Nanobody substitutions against nucleoid-associated protein IPK74_07910

The target is the bacterial nucleoid-associated protein IPK74_07910, possibly one domain of it. The site spans two helical stretches and an adjoining loop.

Target sequence: MPDIDLAELMRQAQQMQETMTMLQRALEQVTVEGSSGAGMVKVKATGGQRIVGIEIDPAALQEDRDMVQDLIVAAVNNALDRAREVAQERMSSMMPPGMLPPGMIPGL

Starting nanobody: QVQLVESGGGLVRTGGSLRLSCAASGSGLGFLIFKWYRQAPGLQREWIATIFFPGSTQYASSVEGRFTGSRENEETVYLYLNNLEPEDTAVYYCEVHDFVTGKAYWGQGTQVTVSS

All structures and outcomes here are computed, not measured. Numbering is sequential along each chain, not by an antibody scheme. Each round makes substitutions in the incumbent, the best binder so far, which changes only where stated.

Round 1. F31L and G102D alter CDR1 and CDR3. F31 rests on target M22, R25 and A26, and G102 grazes target R90. The pair is predicted to reduce affinity. L31 reaches only A26, and binder K35 loses its hydrogen bond to the target S93 backbone. A new D102 salt bridge to R90 apparently cannot compensate.

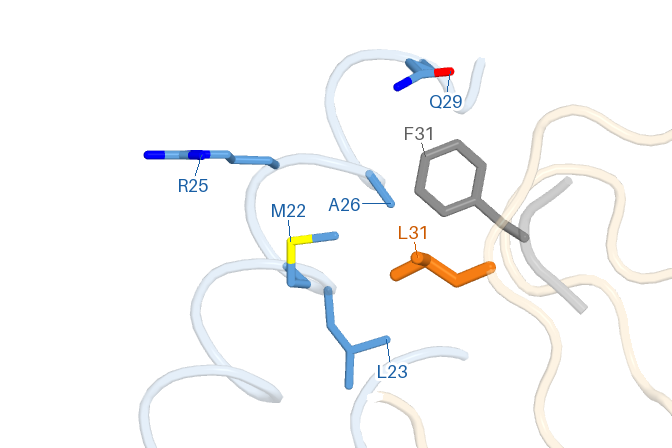
F31L beside target M22, R25 and A26, with the old side chain gray, the new one orange and the target blue. The close-ups each come from a single predicted structure, whose polar contacts are dashed; some don't hold up in repeat predictions, and the text doesn't count them.

Round 2. I33M, in CDR1, accompanies G102D. I33 contacts target M94. With both in place, the modelled binder holds more loosely. M33 retains M94, but D102 meets target R90 without a salt bridge. Binder K35 again loses its bond to S93, casting suspicion on the shared G102D.

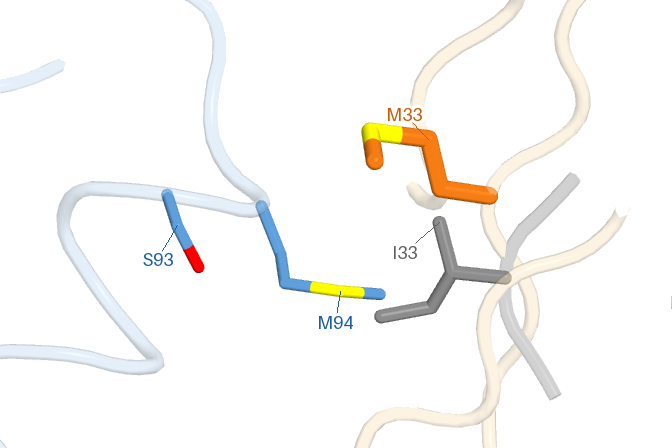
I33M with target S93 and M94.

Round 3. Q58M changes a CDR2 residue lying on target P96, and F99L a CDR3 ring touching target L23, A26, L27, R90, M91 and M94. Predicted affinity rises above the incumbent's. L99 touches less but keeps the backbone hydrogen bond to R90, while M58 only brushes target M99. Binder K35 gains a bond to the target M95 backbone, and framework Y37 and W47 reach target P97, suggesting better seating against the loop. Both substitutions are carried forward.

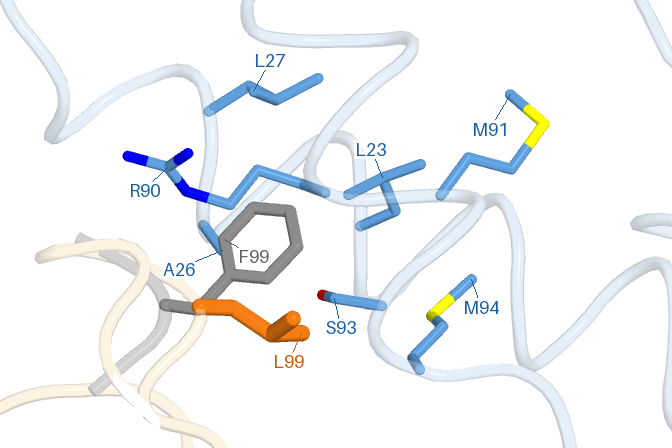
F99L among target L23, A26, R90 and M94.

Round 4. F31Y adds a hydroxyl to the ring now lying on target M22, R25, A26 and Q29. Computed affinity stands above the incumbent's. Y31 preserves that packing and hydrogen-bonds to Q29, the likely source of the gain. It is retained.

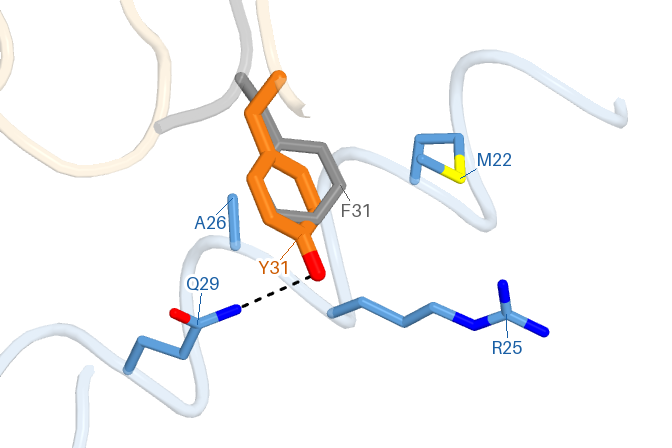
F31Y with target M22, R25, A26 and Q29.

Round 5. F53S replaces a CDR2 ring on target T19 and M22, and L99I a leucine on target L23 and M94. The predicted outcome is a large loss of affinity. S53 scarcely meets the helix and lacks F53's backbone bond to T19, while I99 trades L23 for A26 and R90. Losing the ring plausibly uncovers nonpolar surface, though either change could be responsible.

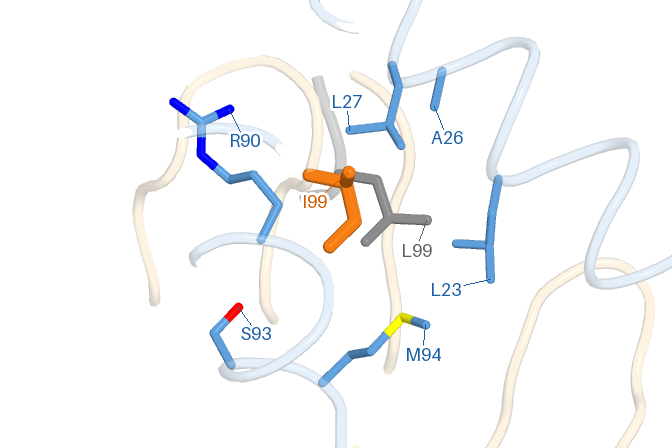
L99I near target L23, A26, R90 and M94.

Round 6. Y31Q exchanges the tyrosine spanning target M22 to Q29 for an amide. Expected affinity is lower. Q31 touches only A26 and makes no bond to Q29, suggesting that a polar tip needs the broad ring beneath it.

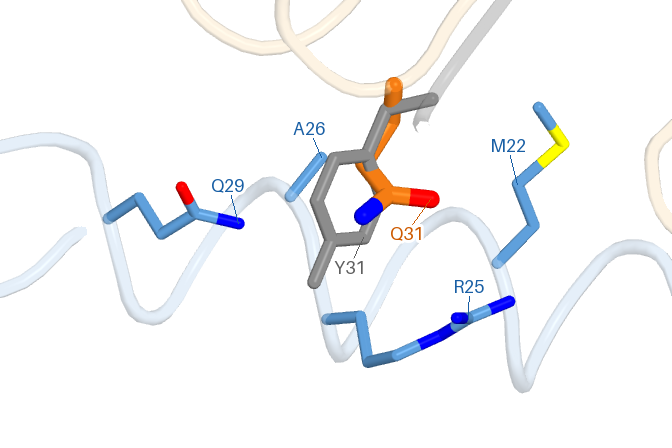
Y31Q with target M22, R25, A26 and Q29.

Round 7. I33A shortens the residue on target M94, and S56Y enlarges a CDR2 residue on target Q15. The combination is predicted to reduce affinity sharply. A33 still touches M94, and Y56 moves to target M16. Binder L32 gains helix contacts as Y31 loses M22, R25 and A26, so CDR1 may have shifted unfavorably.

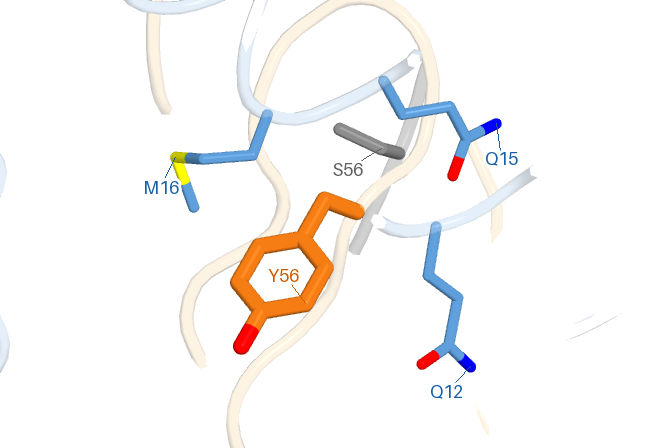
S56Y near target Q12, Q15 and M16.

Round 8. K103E reverses a CDR3 charge with no steady target contact. The variant is modelled to bind about as before. E103 also stays clear of the target, which probably explains the indifference, and is not retained.

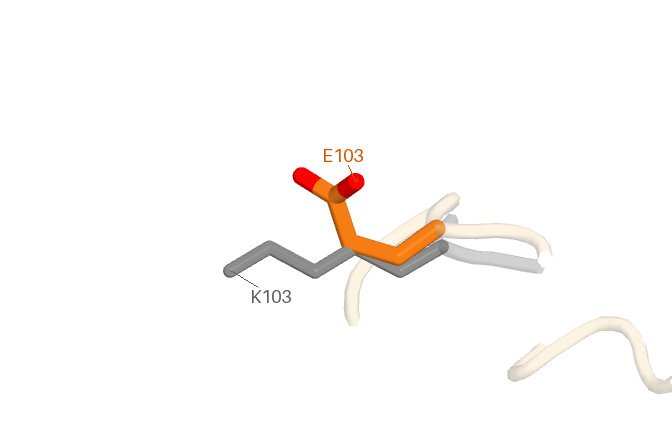
K103E, with no target residue close enough to draw.

Round 9. F52S replaces a CDR2 ring touching target M16, T19 and M94. Predicted affinity sinks below the incumbent's. S52 merely grazes T19, and binder K35 and L99 lose packing on target M94 and L23, respectively. The ring probably bridges the two helical stretches, which serine cannot span.

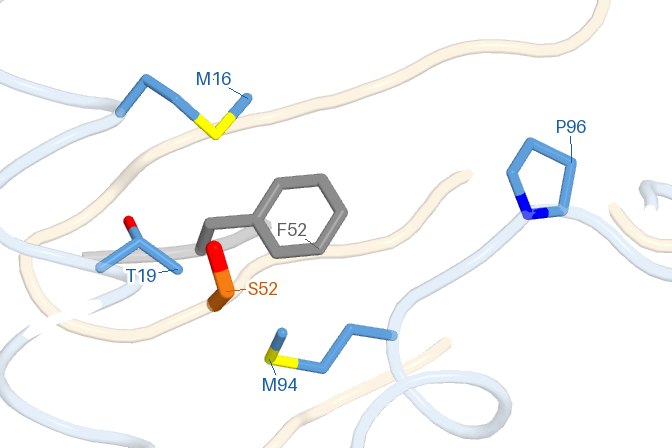
F52S with target M16, T19, M94 and P96.

Round 10. G30Y, F53Y, P54N and M58Q come together. G30 skims target M22, F53 covers T19 and M22, P54 meets E18, and M58 now lies on M95 and P96. Computed affinity stands far below the incumbent's. Y30 finds no steady partner, Y53 loses T19, and N54 and Q58 make only glancing contacts. Added polarity may suit this largely nonpolar surface poorly.

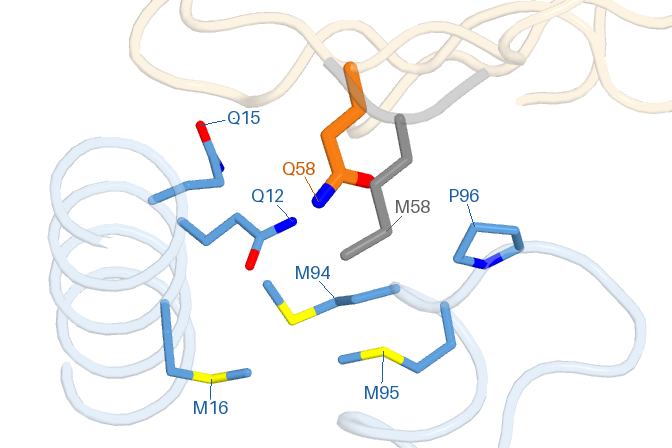
M58Q near target Q15, M94, M95 and P96.

Round 11. I33L, F53I, S56G and T101I alter residues on target M94, on T19 and M22, on Q15, and marginally on R90, respectively. The prediction is a large loss of affinity. L33 and I101 keep similar contacts, but I53 loses T19 and G56 nearly leaves Q15. A weakened CDR2 grip is one plausible cause.

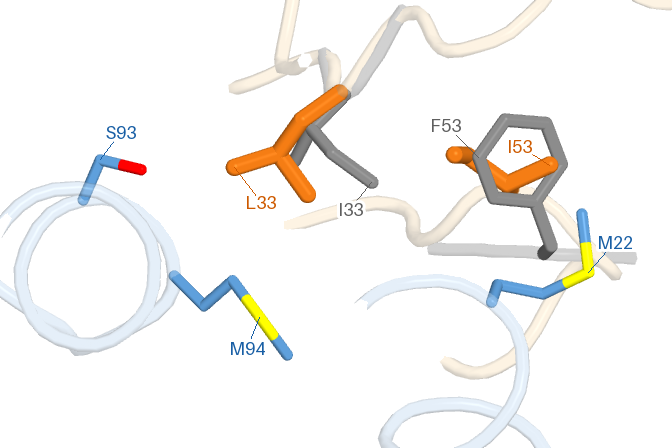
F53I and I33L with target M22, S93 and M94, the old binder laid onto the new pose.

Round 12. T50R, F53K, L99I and V100R are combined. T50 brushes target M94 and P96, F53 covers T19 and M22, L99 meets L23 and M94, and V100 meets A26 and Q29. Expected affinity is much lower. The complex cannot be placed reliably, so its contacts are unknown. Three new positive charges may be hard to accommodate at a nonpolar site bordered by arginines.

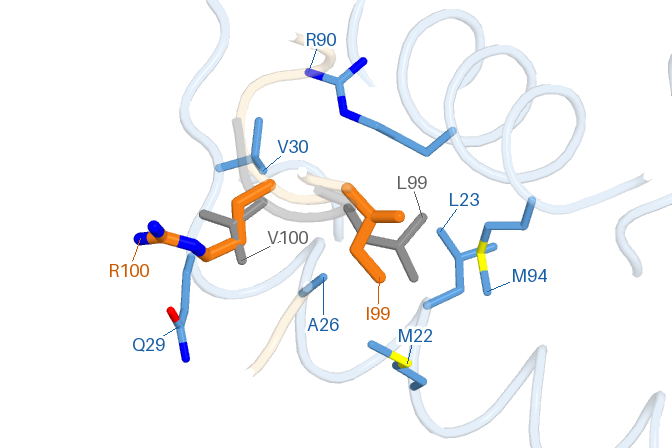
L99I and V100R near target L23, A26, Q29, R90 and M94.

Round 13. L29F, S56F, H97L and K103E span all three CDRs. S56 touches target Q15 and H97 target S93, while L29 and K103 have no steady partner. The set is predicted to enhance affinity. F56 adds target M16, L97 adds M94, and binder T101 regains a backbone bond to R90. F29 and E103 remain unengaged. Extra methionine packing is the likeliest explanation, although no substitution can be credited alone. All four are carried forward.

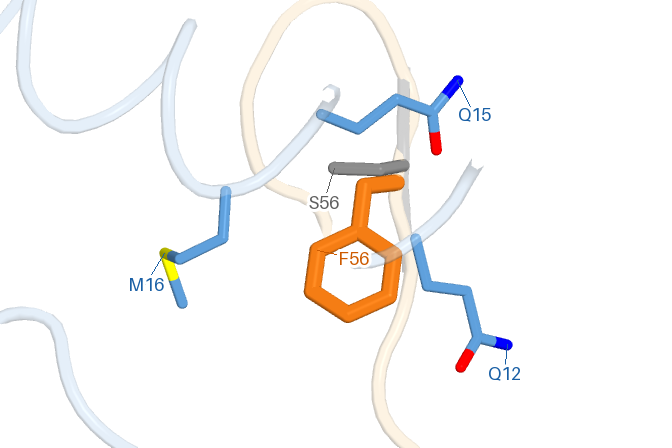
S56F near target Q12, Q15 and M16.

Round 14. G30F, I33T, D98N and L99F alter residues that respectively skim target M22, contact M94, skim R90, and contact L23 and M94. With these in place, the modelled binder holds far more loosely. F30 and N98 lack steady partners, and T33 keeps M94. F99 touches more than leucine does, yet binder Y31, F53 and P54 lose target R25, T19 and E18, respectively. The bulkier ring may displace its neighbors.

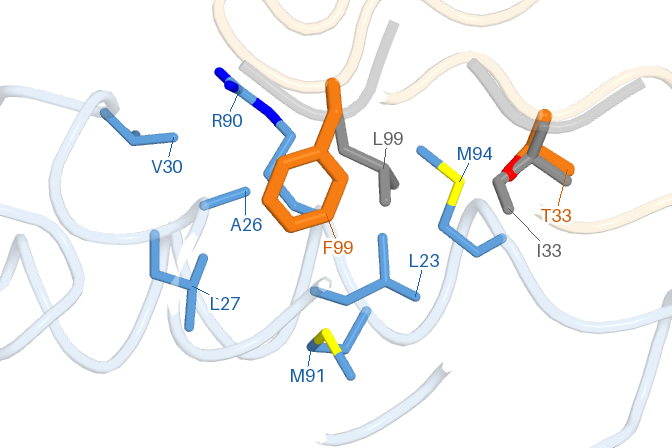
L99F and I33T near target L23, A26, L27, R90 and M94.

Round 15. Y31F removes the hydroxyl bonded to target Q29, and P54L replaces the proline on target E18. Predicted affinity stays about level with the incumbent's. F31 loses Q29 and binder F53 its bond to T19, while L54 gains target M22 and F53 gains L23. New packing may offset the lost bonds. Neither substitution is retained.

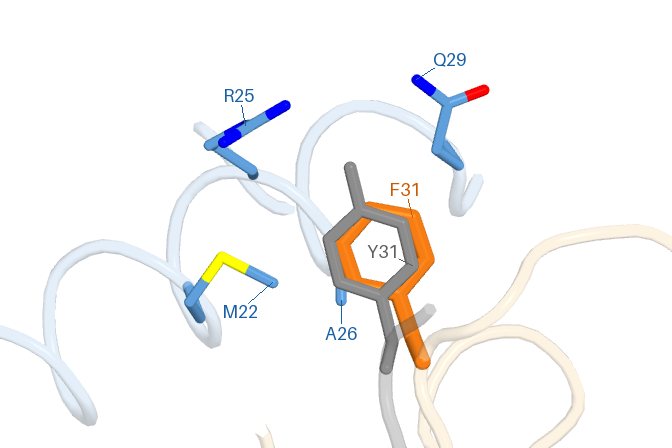
Y31F with target M22, R25, A26 and Q29.

Round 16. L99V shortens the leucine on target L23 and M94, and T101E changes a residue whose backbone bonds to target R90. Computed affinity stands far below the incumbent's. V99 misses L23, and E101 loses the bond without forming a salt bridge. Binder Y31 and K35 also lose their bonds to Q29 and M95, suggesting a wider disturbance.

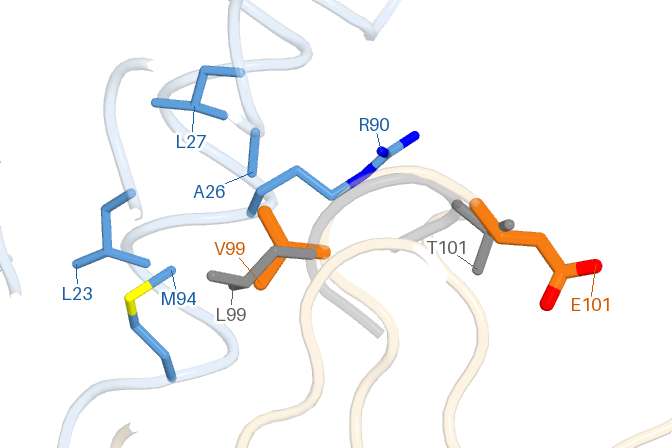
L99V and T101E near target L23, R90 and M94.

Round 17. F52E replaces the ring on target M16, T19, M94 and M95, and V100L lengthens a residue on target A26 and Q29. The predicted outcome is a large loss of affinity. E52 hydrogen-bonds to T19 but gives up all three methionines, and L100 loses the backbone bond to R90. A charge probably fits this nonpolar patch poorly, though V100L may contribute.

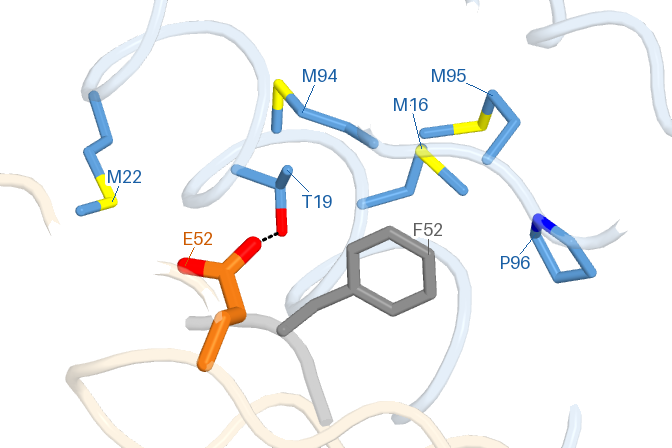
F52E with target M16, T19, M94 and M95.

The best design comes from round 13 and carries L29F, F31Y, S56F, Q58M, H97L, F99L and K103E. Its interface is modelled with confidence, and its predicted affinity far exceeds the starting binder's.

Final nanobody: QVQLVESGGGLVRTGGSLRLSCAASGSGFGYLIFKWYRQAPGLQREWIATIFFPGFTMYASSVEGRFTGSRENEETVYLYLNNLEPEDTAVYYCEVLDLVTGEAYWGQGTQVTVSS

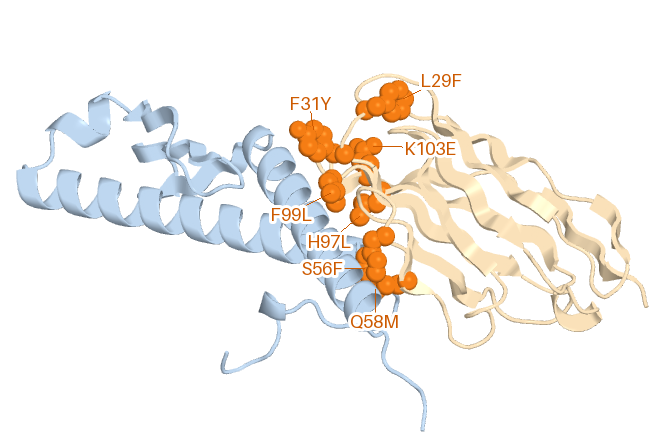
The final complex, target pale blue and binder pale orange, with side chains that differ from the start as orange spheres.

The predictions favor nonpolar cover for this target's methionines, secured by hydrogen bonds. The clearest preferences, each tested singly, are an aromatic at binder position 31, preferably tyrosine reaching target Q29, and phenylalanine at 52 between target M16 and M94. Combined substitutions more tentatively support binder F53 on T19 and M22, F56 on Q15 and M16, M58 against the loop, and I33, L97 and L99 around M94. The favored design also bonds binder K35 to the target S93 and M95 backbone, and its own backbone at 99 to 101 to target R90. The predictions argue against small or charged replacements for the rings at 31, 52 and 53, against clustered positive charges, and against gaining one salt bridge or extra contacts at the expense of neighboring interactions.